# Antibody Fv variants against an XRE-family helix-turn-helix domain

The target is the XRE-family helix-turn-helix domain of a DNA-binding transcriptional regulator from Pseudomonadota.

Target sequence: MKPRTLTADERETALMALLRQLIQGNLTEGQLLRTLRREVLSLSQGDYADLVGISRRTLSDIERDTGNASLATMNRVFRPLGLRVGVLPRQPALLGRLLAEDGKQIEPTKKGN

Starting Fv, with each chain numbered sequentially: VH: QVQLVQSGAEVKKPGASVKVSCKASGYTLVSGLMHWVRQAPGQGLEWMGRINRDDGDIKYAPRLQDRVTMTRDTSTSTVYMELSSLRSEDTAVYYCAREDIDGIKYWGQGTTVTVSS VL: DVVMTQSPLSLPVTLGQPASISCKSSQSLSLFFNFMHLNWFQQRPGQSPRRLIYWEKDRSSGVPDRFSGSGSGTDFTLKISRVEAEDVGVYYCMQDVQALDTFGQGTRLEIK

Backbone model:
């Protein structure tokens, strides 16, 4: 029986929900990637590794939060999801204030260059 | 500053092999992917394949997969492309190219390979 | 394989006038989300290729804003708002939506 294929809008909704869990500390980057690959994109590790140009072993290590992936490798594996690795405040109160201000009035700035 | 320096021009006879090197220098946070692209005289760009310098993962263009071999030497930050069973139509400039965070961006100077009898 | 088809193959333009180059793909360059895996490269005579545009419309660092990209799905356009003498060369689109990258056949831009 074939699983239902998500639309791009449904995938974006799922991505946003998982990103909120990541930001709240309820997921790691590896768990985020694995969940998106398996449940949102319906791709095997082999297919995703091929797509991003790394070995399946490297992808498996990343998804289990092990290994020594470089920042460059992490950015590459998240690129098909429209994501990049960045920095966030470590203090929950500061992160909460940042997100509340974004939710109230900040429009996305178009990326230049 | 990212730089890619390729080995020098080669003249080969049909049936021989050629091995082109590409040495990377300069700081980068980009992926380990290094691509090879060739351009026959007066023609367009043809993607030949890629190698991940970090873990050795390789993908070849299907048209060339039986004749192309890509290897790496991590100690010297060098990748190699070897093309065997050369034909006159393999006469081309061969480029290595490296990704930044957004895709292919940095290109070597090109290596001219001439195959003639 | 994803086939990339450019038109025109030859494009003579008067200095200071706009130029437009079309690129069509045999399949959608939108993979999972609403962004396009389409790149543009410029190759000046005797030089290696230079990236102009990635993700359909984002200019690479150091590329003048007279270059812009647009498109949707399978139809893409590179525009030069005012052609300068240094713009002479061949322009290539390239897709990287799948593991196997492919280039268009190129558009030669010349000053007439």
């Amino acid at each position: 029986m074939k699983p239902r294929t998500l639309t791009a809008d449904e995938r974006e909704t799922a991505l946003m929900a998982l990103l909120r869990q990541l930001i709240q500390g309820n997921l790691t980057e590896g768990q985020l990637l694995r969940t998106l690959r398996r449940e949102v994109l319906s791709l095997s590790q082999g297919d995703y590794a091929d797509l991003v140009g790394i070995s399946r072993r490297t992808l498996s290590d990343i998804e289990r939060d092990t290994g020594n992936a470089s920042l460059a490798t992490m950015n590459r594996v998240f690129r098909p999801l429209g994501l990049r690795v960045g920095v966030l405040p470590r203090q929950p109160a500061l992160l909460g204030r940042l997100l509340a201000e974004d939710g109230k009035q900040i429009e996305p700035t178009k990326k230049g260059n | 500053q990212v730089q890619l320096v390729q080995s020098g021009a080669e003249v080969k006879k049909p049936g021989a092999s050629v091995k082109v090197s590409c040495k990377a220098s300069g700081y980068t946070l980009v992926s380990g992917l290094m691509h090879w692209v060739r351009q026959a005289p007066g023609q367009g760009l043809e993607w030949m394949g890629r190698i991940n310098r970090d873990d050795g993962d390789i993908k070849y263009a299907p048209r060339l997969q039986d004749r192309v071999t890509m290897t790496r030497d991590t100690s010297t930050s060098t990748v190699y492309m070897e093309l065997s069973s050369l034909r006159s139509e393999d006469t081309a400039v061969y480029y290595c190219a490296r990704e930044d965070i957004d895709g292919i961006k940095y290109w070597g100077q090109g290596t001219t390979v001439t195959v003639s009898s | 394989d994803v086939v990339m088809t450019q038109s025109p193959l030859s494009l003579p333009v008067t200095l200071g006038q706009p130029a437009s180059i079309s690129c069509k793909s045999s399949q959608s360059l939108s993979l999972f989300f609403n962004f396009m895996h389409l790149n543009w490269f410029q190759q000046r005579p005797g030089q290696s290729p230079r990236r102009l545009i990635y993700w359909e419309k984002d200019r690479s660092s150091g590329v003048p804003d007279r270059f812009s990209g647009s498109g949707s799905g399978t139809d893409f356009t590179l525009k030069i708002s005012r052609v300068e003498a240094e713009d002479v060369g061949v322009y290539y689109c390239m897709q990287d939506v799948q593991a196997l990258d492919t280039f268009g056949q190129g558009t030669r831009l010349e000053i007439k």

All structures and binding effects described here are inferred by computation, not observed in experiments.

1. Histidine goes in place of heavy Asn52, which hydrogen-bonds to the backbone of target Gly53, and leucine in place of heavy Glu99, which forms salt bridges with target Arg76 and Arg79. In terms of predicted binding, the pair is a long step backward from the starting design, which remains the incumbent. The variant cannot be placed reliably on the target. Losing the acid beside the arginines is a plausible cause, though the histidine may share the blame.

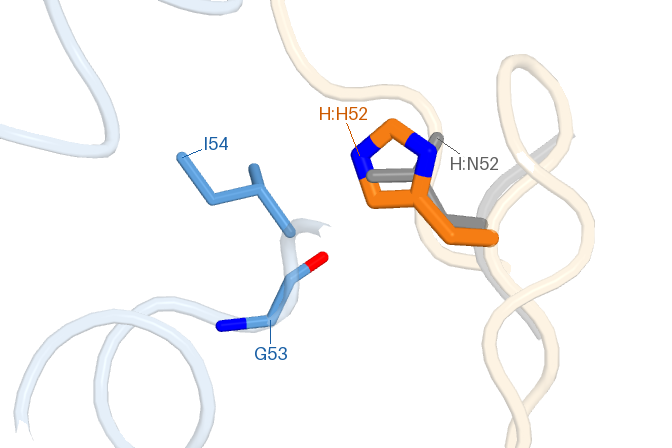
Histidine (orange) in place of heavy Asn52 (gray), laid onto the earlier design's pose, with target Gly53 and Ile54 in blue. Dashes in these pictures mark polar contacts in a single prediction; the discussion ignores those that don't recur across predictions.

2. Asparagine goes in place of heavy Asp57, which rests against target Ile54 and Ser55. This form of the binder is predicted to grip the target about as tightly, and the incumbent stays. The asparagine lies against target Gly53 and Ile54, and some light-chain contacts shuffle. The negative charge here seems dispensable.

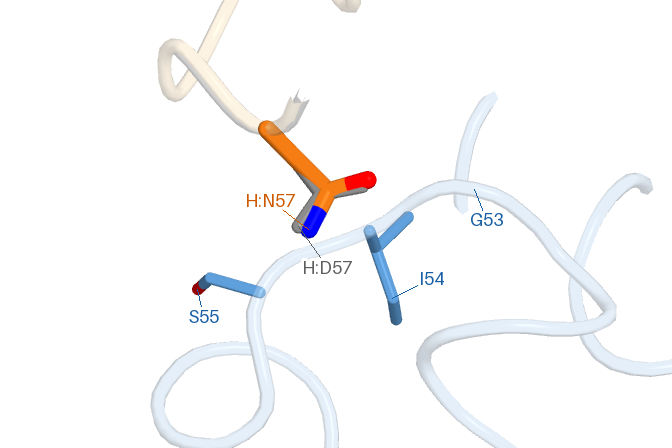
Asparagine in place of heavy Asp57, with target Gly53, Ile54 and Ser55.

3. Phenylalanine goes in place of heavy Asp102, whose backbone hydrogen-bonds to target Arg79. Bearing this substitution, the binder is expected to bind far less strongly, so the aspartate is kept. No dependable binding mode emerges. A backbone bond alone does not explain such a loss; perhaps the ring disturbs the loop, or the acid matters near the arginine.

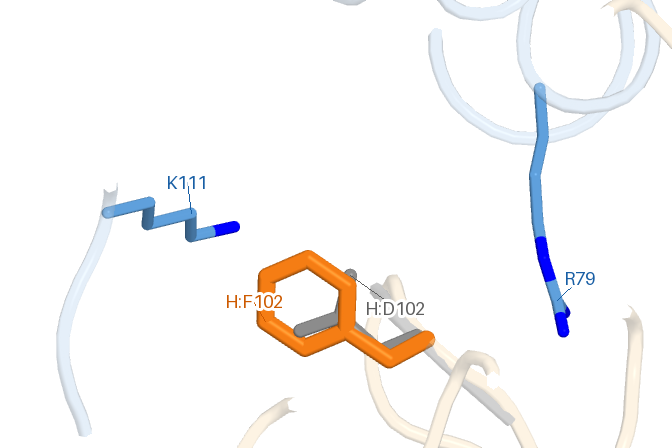
Phenylalanine in place of heavy Asp102, laid onto the earlier design's pose, with target Arg79 and Lys111.

4. Tyrosine goes in place of heavy Asp57, beside target Ile54 and Ser55, and isoleucine in place of light Arg59, which has no consistent target contact. The computed call is that binding is up, and this variant becomes the incumbent. The tyrosine lies across target Asp50, Gly53, Ile54 and Ser55 and hydrogen-bonds to that aspartate, while light Ile59 stays out of the interface. A broad ring with a polar tip is the likelier source of the gain, although neither substitution is tested alone.

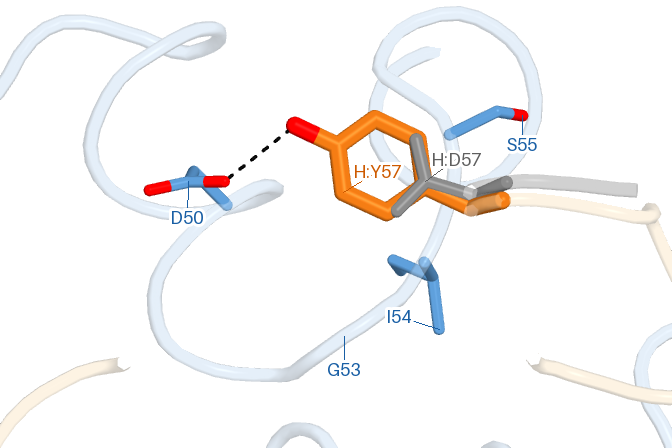
Tyrosine in place of heavy Asp57, with target Asp50, Gly53, Ile54 and Ser55.

5. Lysine goes in place of heavy Leu33, which leans on target Gly53 and Arg76, and arginine in place of heavy Tyr57, which covers target Asp50 and the nearby loop. If both are introduced, the predicted verdict is severe impairment, and neither is kept. The model settles on no convincing complex. The lysine may be repelled by target Arg76, and the tyrosine's flat packing surface is lost at the same time.

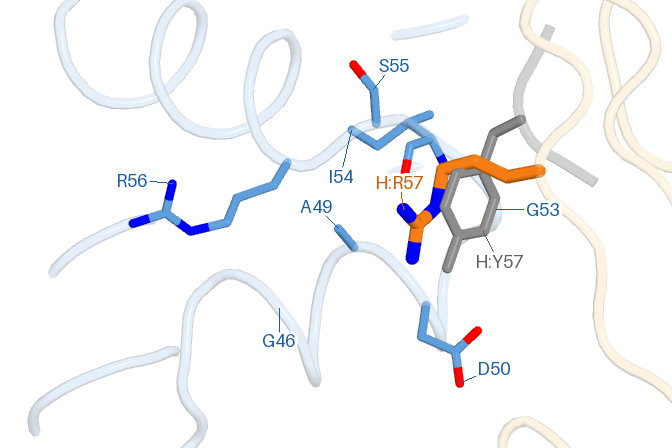
Arginine in place of heavy Tyr57, with target Asp50, Gly53, Ile54, Ser55 and Arg56.

6. Asparagine goes in place of heavy Gly32, which only grazes target Ala72. It would seem that this leaves predicted affinity about where it was, and the incumbent stands. The asparagine brushes target Ser70, Ala72 and Thr73, and heavy Leu29 gains a backbone-to-backbone hydrogen bond with target Ala72. There is apparently room for a side chain, but little reward for this one.

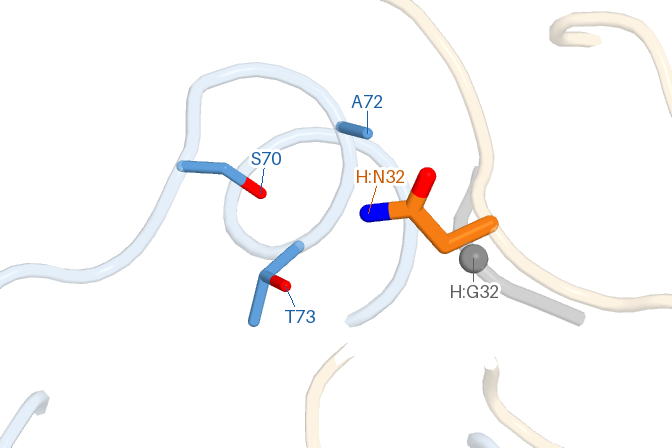
Asparagine in place of heavy Gly32, with target Ser70, Ala72 and Thr73.

7. Aspartate goes in place of heavy Glu99, salt-bridged to target Arg76 in the incumbent, and tyrosine in place of heavy Asp102, now in marginal contact with target Arg79. In terms of modelled binding, this is a step backward, and both are dropped. The shorter acid keeps the salt bridge and the tyrosine's backbone hydrogen-bonds to target Arg79, but heavy Ile101 leaves target Asn75. The loop may have shifted. Both variants with a ring at heavy position 102 fare poorly, though here either substitution could be responsible.

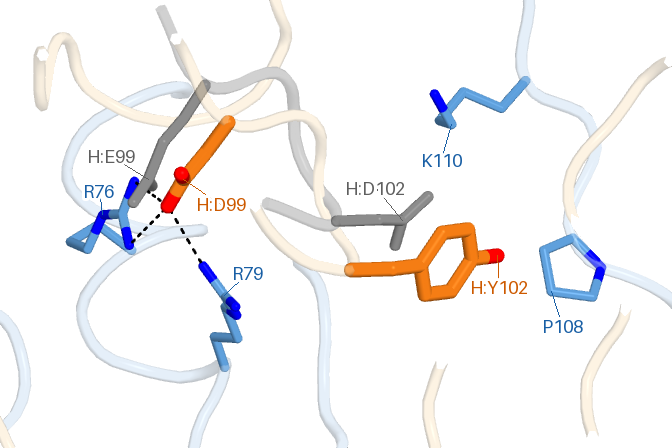
Aspartate in place of heavy Glu99 and tyrosine in place of heavy Asp102, with target Arg76 and Arg79.

8. Proline goes in place of heavy Tyr57, the hydrogen-bond partner of target Asp50, and valine in place of light Phe35, which sits against target Gly82. This form is predicted to grip far less tightly, leaving the incumbent unchanged. Its position on the target is too uncertain to read contacts from. Removing both rings probably costs packing, and proline may also distort the heavy-chain backbone.

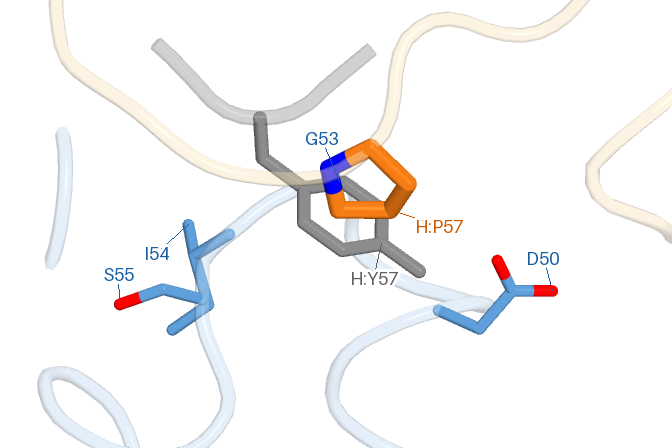
Proline in place of heavy Tyr57, with target Asp50, Gly53, Ile54 and Ser55.

9. Glycine goes in place of light Phe32, which nestles among target Arg11, Leu41, Leu43, Leu51 and Pro80 and hydrogen-bonds to that arginine through its backbone. Bearing this substitution, the binder is predicted to bind more strongly, and it becomes the incumbent. The backbone bond survives. Light Phe33 now reaches target Leu41, light Leu31 moves from target Leu51 to Pro80, and the backbone of heavy Ile101 bonds to target Arg79. Glycine probably lets the loop resettle so that its neighbours take over part of the vacated surface.

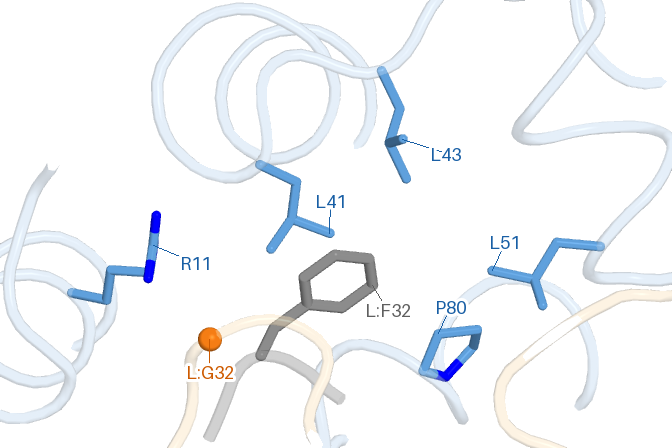
Glycine in place of light Phe32, with target Arg11, Leu41, Leu43, Leu51 and Pro80.

10. Valine goes in place of both light Leu31, which touches target Pro80, and light Ala99, which touches target Asp50. The call is that predicted binding is down, and the incumbent holds. Light Val31 meets target Leu41 and Leu51 instead, while light Val99 stays against the aspartate. Despite some gains elsewhere, heavy Arg50 and Ile101 lose hydrogen bonds to target Leu51 and Arg79, respectively. One or both branched side chains may nudge the Fv out of register.

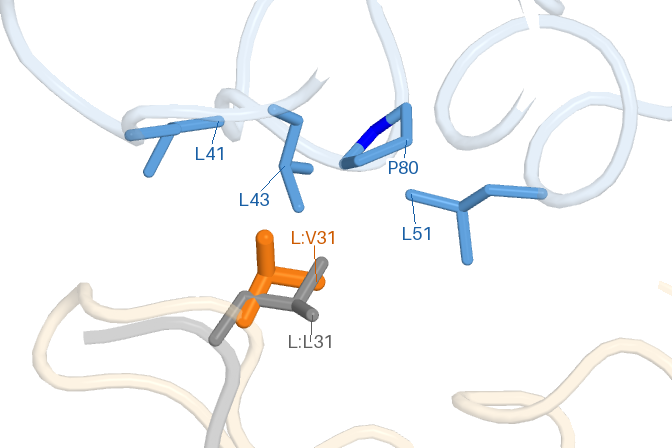
Valine in place of light Leu31, with target Leu41, Leu43, Leu51 and Pro80.

11. Aspartate goes in place of light Phe35, now covering target Pro80, Leu81 and Gly82, and asparagine in place of light Ala99, beside target Asp50. With both introduced, the computed verdict is a large impairment, and the variant is set aside. The asparagine keeps the alanine's contact, but light Asp35 scarcely reaches target Gly82. Trading a ring for a small acid on a nonpolar patch is the likelier cost, though the asparagine may contribute.

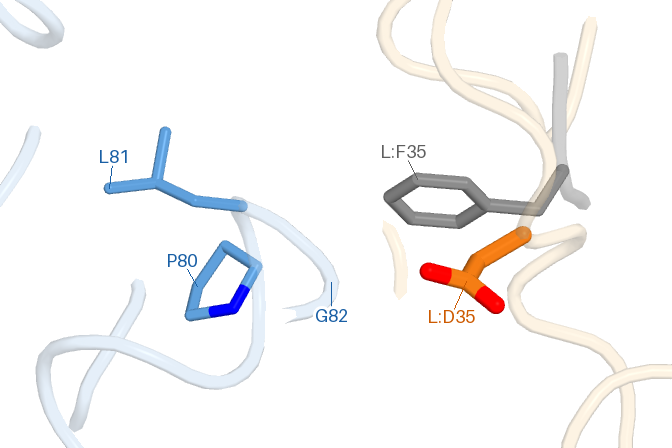
Aspartate in place of light Phe35, with target Pro80, Leu81 and Gly82.

12. Asparagine goes in place of heavy Gly32, currently without a stable contact, and glutamate in place of heavy Ile101, which lies against target Asn75 and Arg84 and bonds through its backbone to target Arg79. It would seem that the pair leaves predicted affinity higher, and both are carried forward. The asparagine hydrogen-bonds to target Thr73, and the glutamate keeps the backbone bond while adding a salt bridge to target Arg84. Since the asparagine alone makes little difference in variant 6, the charge pair probably matters more, although that comparison uses an earlier incumbent.

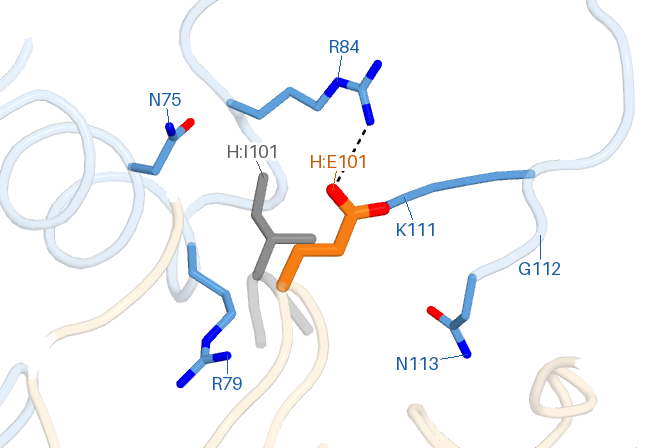
Glutamate in place of heavy Ile101, with target Asn75, Arg79 and Arg84.

13. Threonine goes in place of heavy Val30 and aspartate in place of heavy Ser31. Both old residues skim target Ala72 and Arg76, and the valine also skims target Asn75. For predicted binding, this is a step back from the incumbent, which is retained. The new side chains remain peripheral. Heavy Asn32 gains a hydrogen bond to target Arg76, while the backbone of heavy Leu29 loses its bond to target Asn75. These mixed changes do not clearly explain the result.

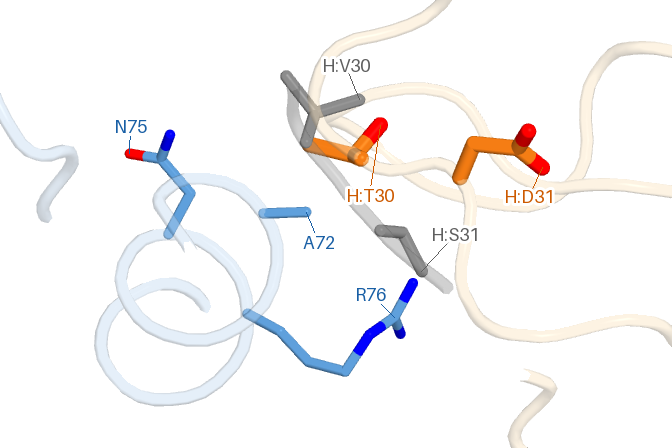
Threonine in place of heavy Val30 and aspartate in place of heavy Ser31, with target Ala72, Asn75 and Arg76.

14. Aspartate goes in place of light Phe33, which sits among target Arg11, Leu15, Val40, Leu41 and Leu81. The aspartate form is expected to grip far less tightly and is not adopted. The acid makes only glancing contact with target Arg11 and Pro80, and light Asn34 loses its hydrogen bond to target Asp9. This largely hydrophobic site appears to need nonpolar bulk, despite the arginine beside it.

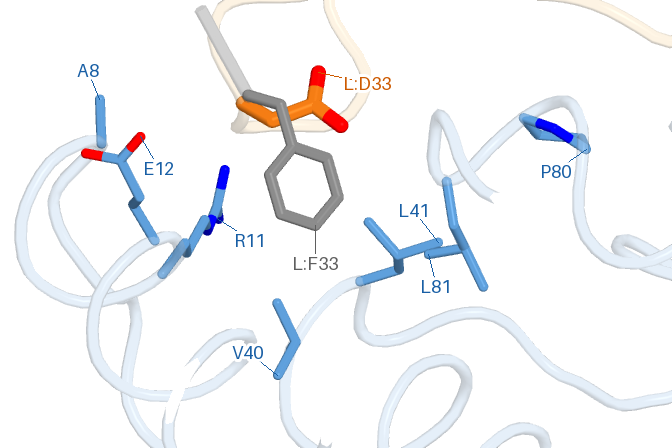
Aspartate in place of light Phe33, with target Arg11, Val40, Leu41, Pro80 and Leu81.

The best design overall is variant 12: VH: QVQLVQSGAEVKKPGASVKVSCKASGYTLVSNLMHWVRQAPGQGLEWMGRINRDDGYIKYAPRLQDRVTMTRDTSTSTVYMELSSLRSEDTAVYYCAREDEDGIKYWGQGTTVTVSS VL: DVVMTQSPLSLPVTLGQPASISCKSSQSLSLGFNFMHLNWFQQRPGQSPRRLIYWEKDISSGVPDRFSGSGSGTDFTLKISRVEAEDVGVYYCMQDVQALDTFGQGTRLEIK

It differs from the start by heavy Asn32, Tyr57 and Glu101 and light Gly32 and Ile59. It is predicted to bind far better than the starting design, with moderate confidence in the modelled interface.

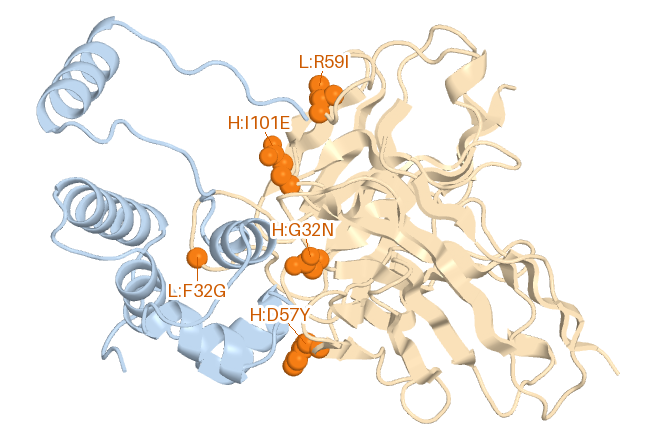
The whole final complex, with the target pale blue, the binder pale orange and the side chains that differ from the start as orange spheres.

On the heavy chain, the predictions favor acids facing the target's arginines: heavy Glu99 against target Arg76 and Arg79, and heavy Glu101 against target Arg84. Along target Asp50 to Ser55, they favor a hydrogen-bonding ring at heavy Tyr57, supported by polar contacts from heavy Arg50, Asn52, Asp55 and Lys59 and nonpolar packing from heavy Leu33. On the light chain, they favor Phe33 and Phe35 on the hydrophobic surface around target Leu81, with leucine at light position 31 and glycine at light position 32.

The clearest things to avoid are an acid at light position 33 and phenylalanine at heavy position 102, each predicted to be very costly alone. Paired substitutions also argue, less directly, against shrinking light Phe35, removing the charge of heavy Glu99, putting lysine at heavy position 33, or replacing heavy Tyr57 with arginine or proline.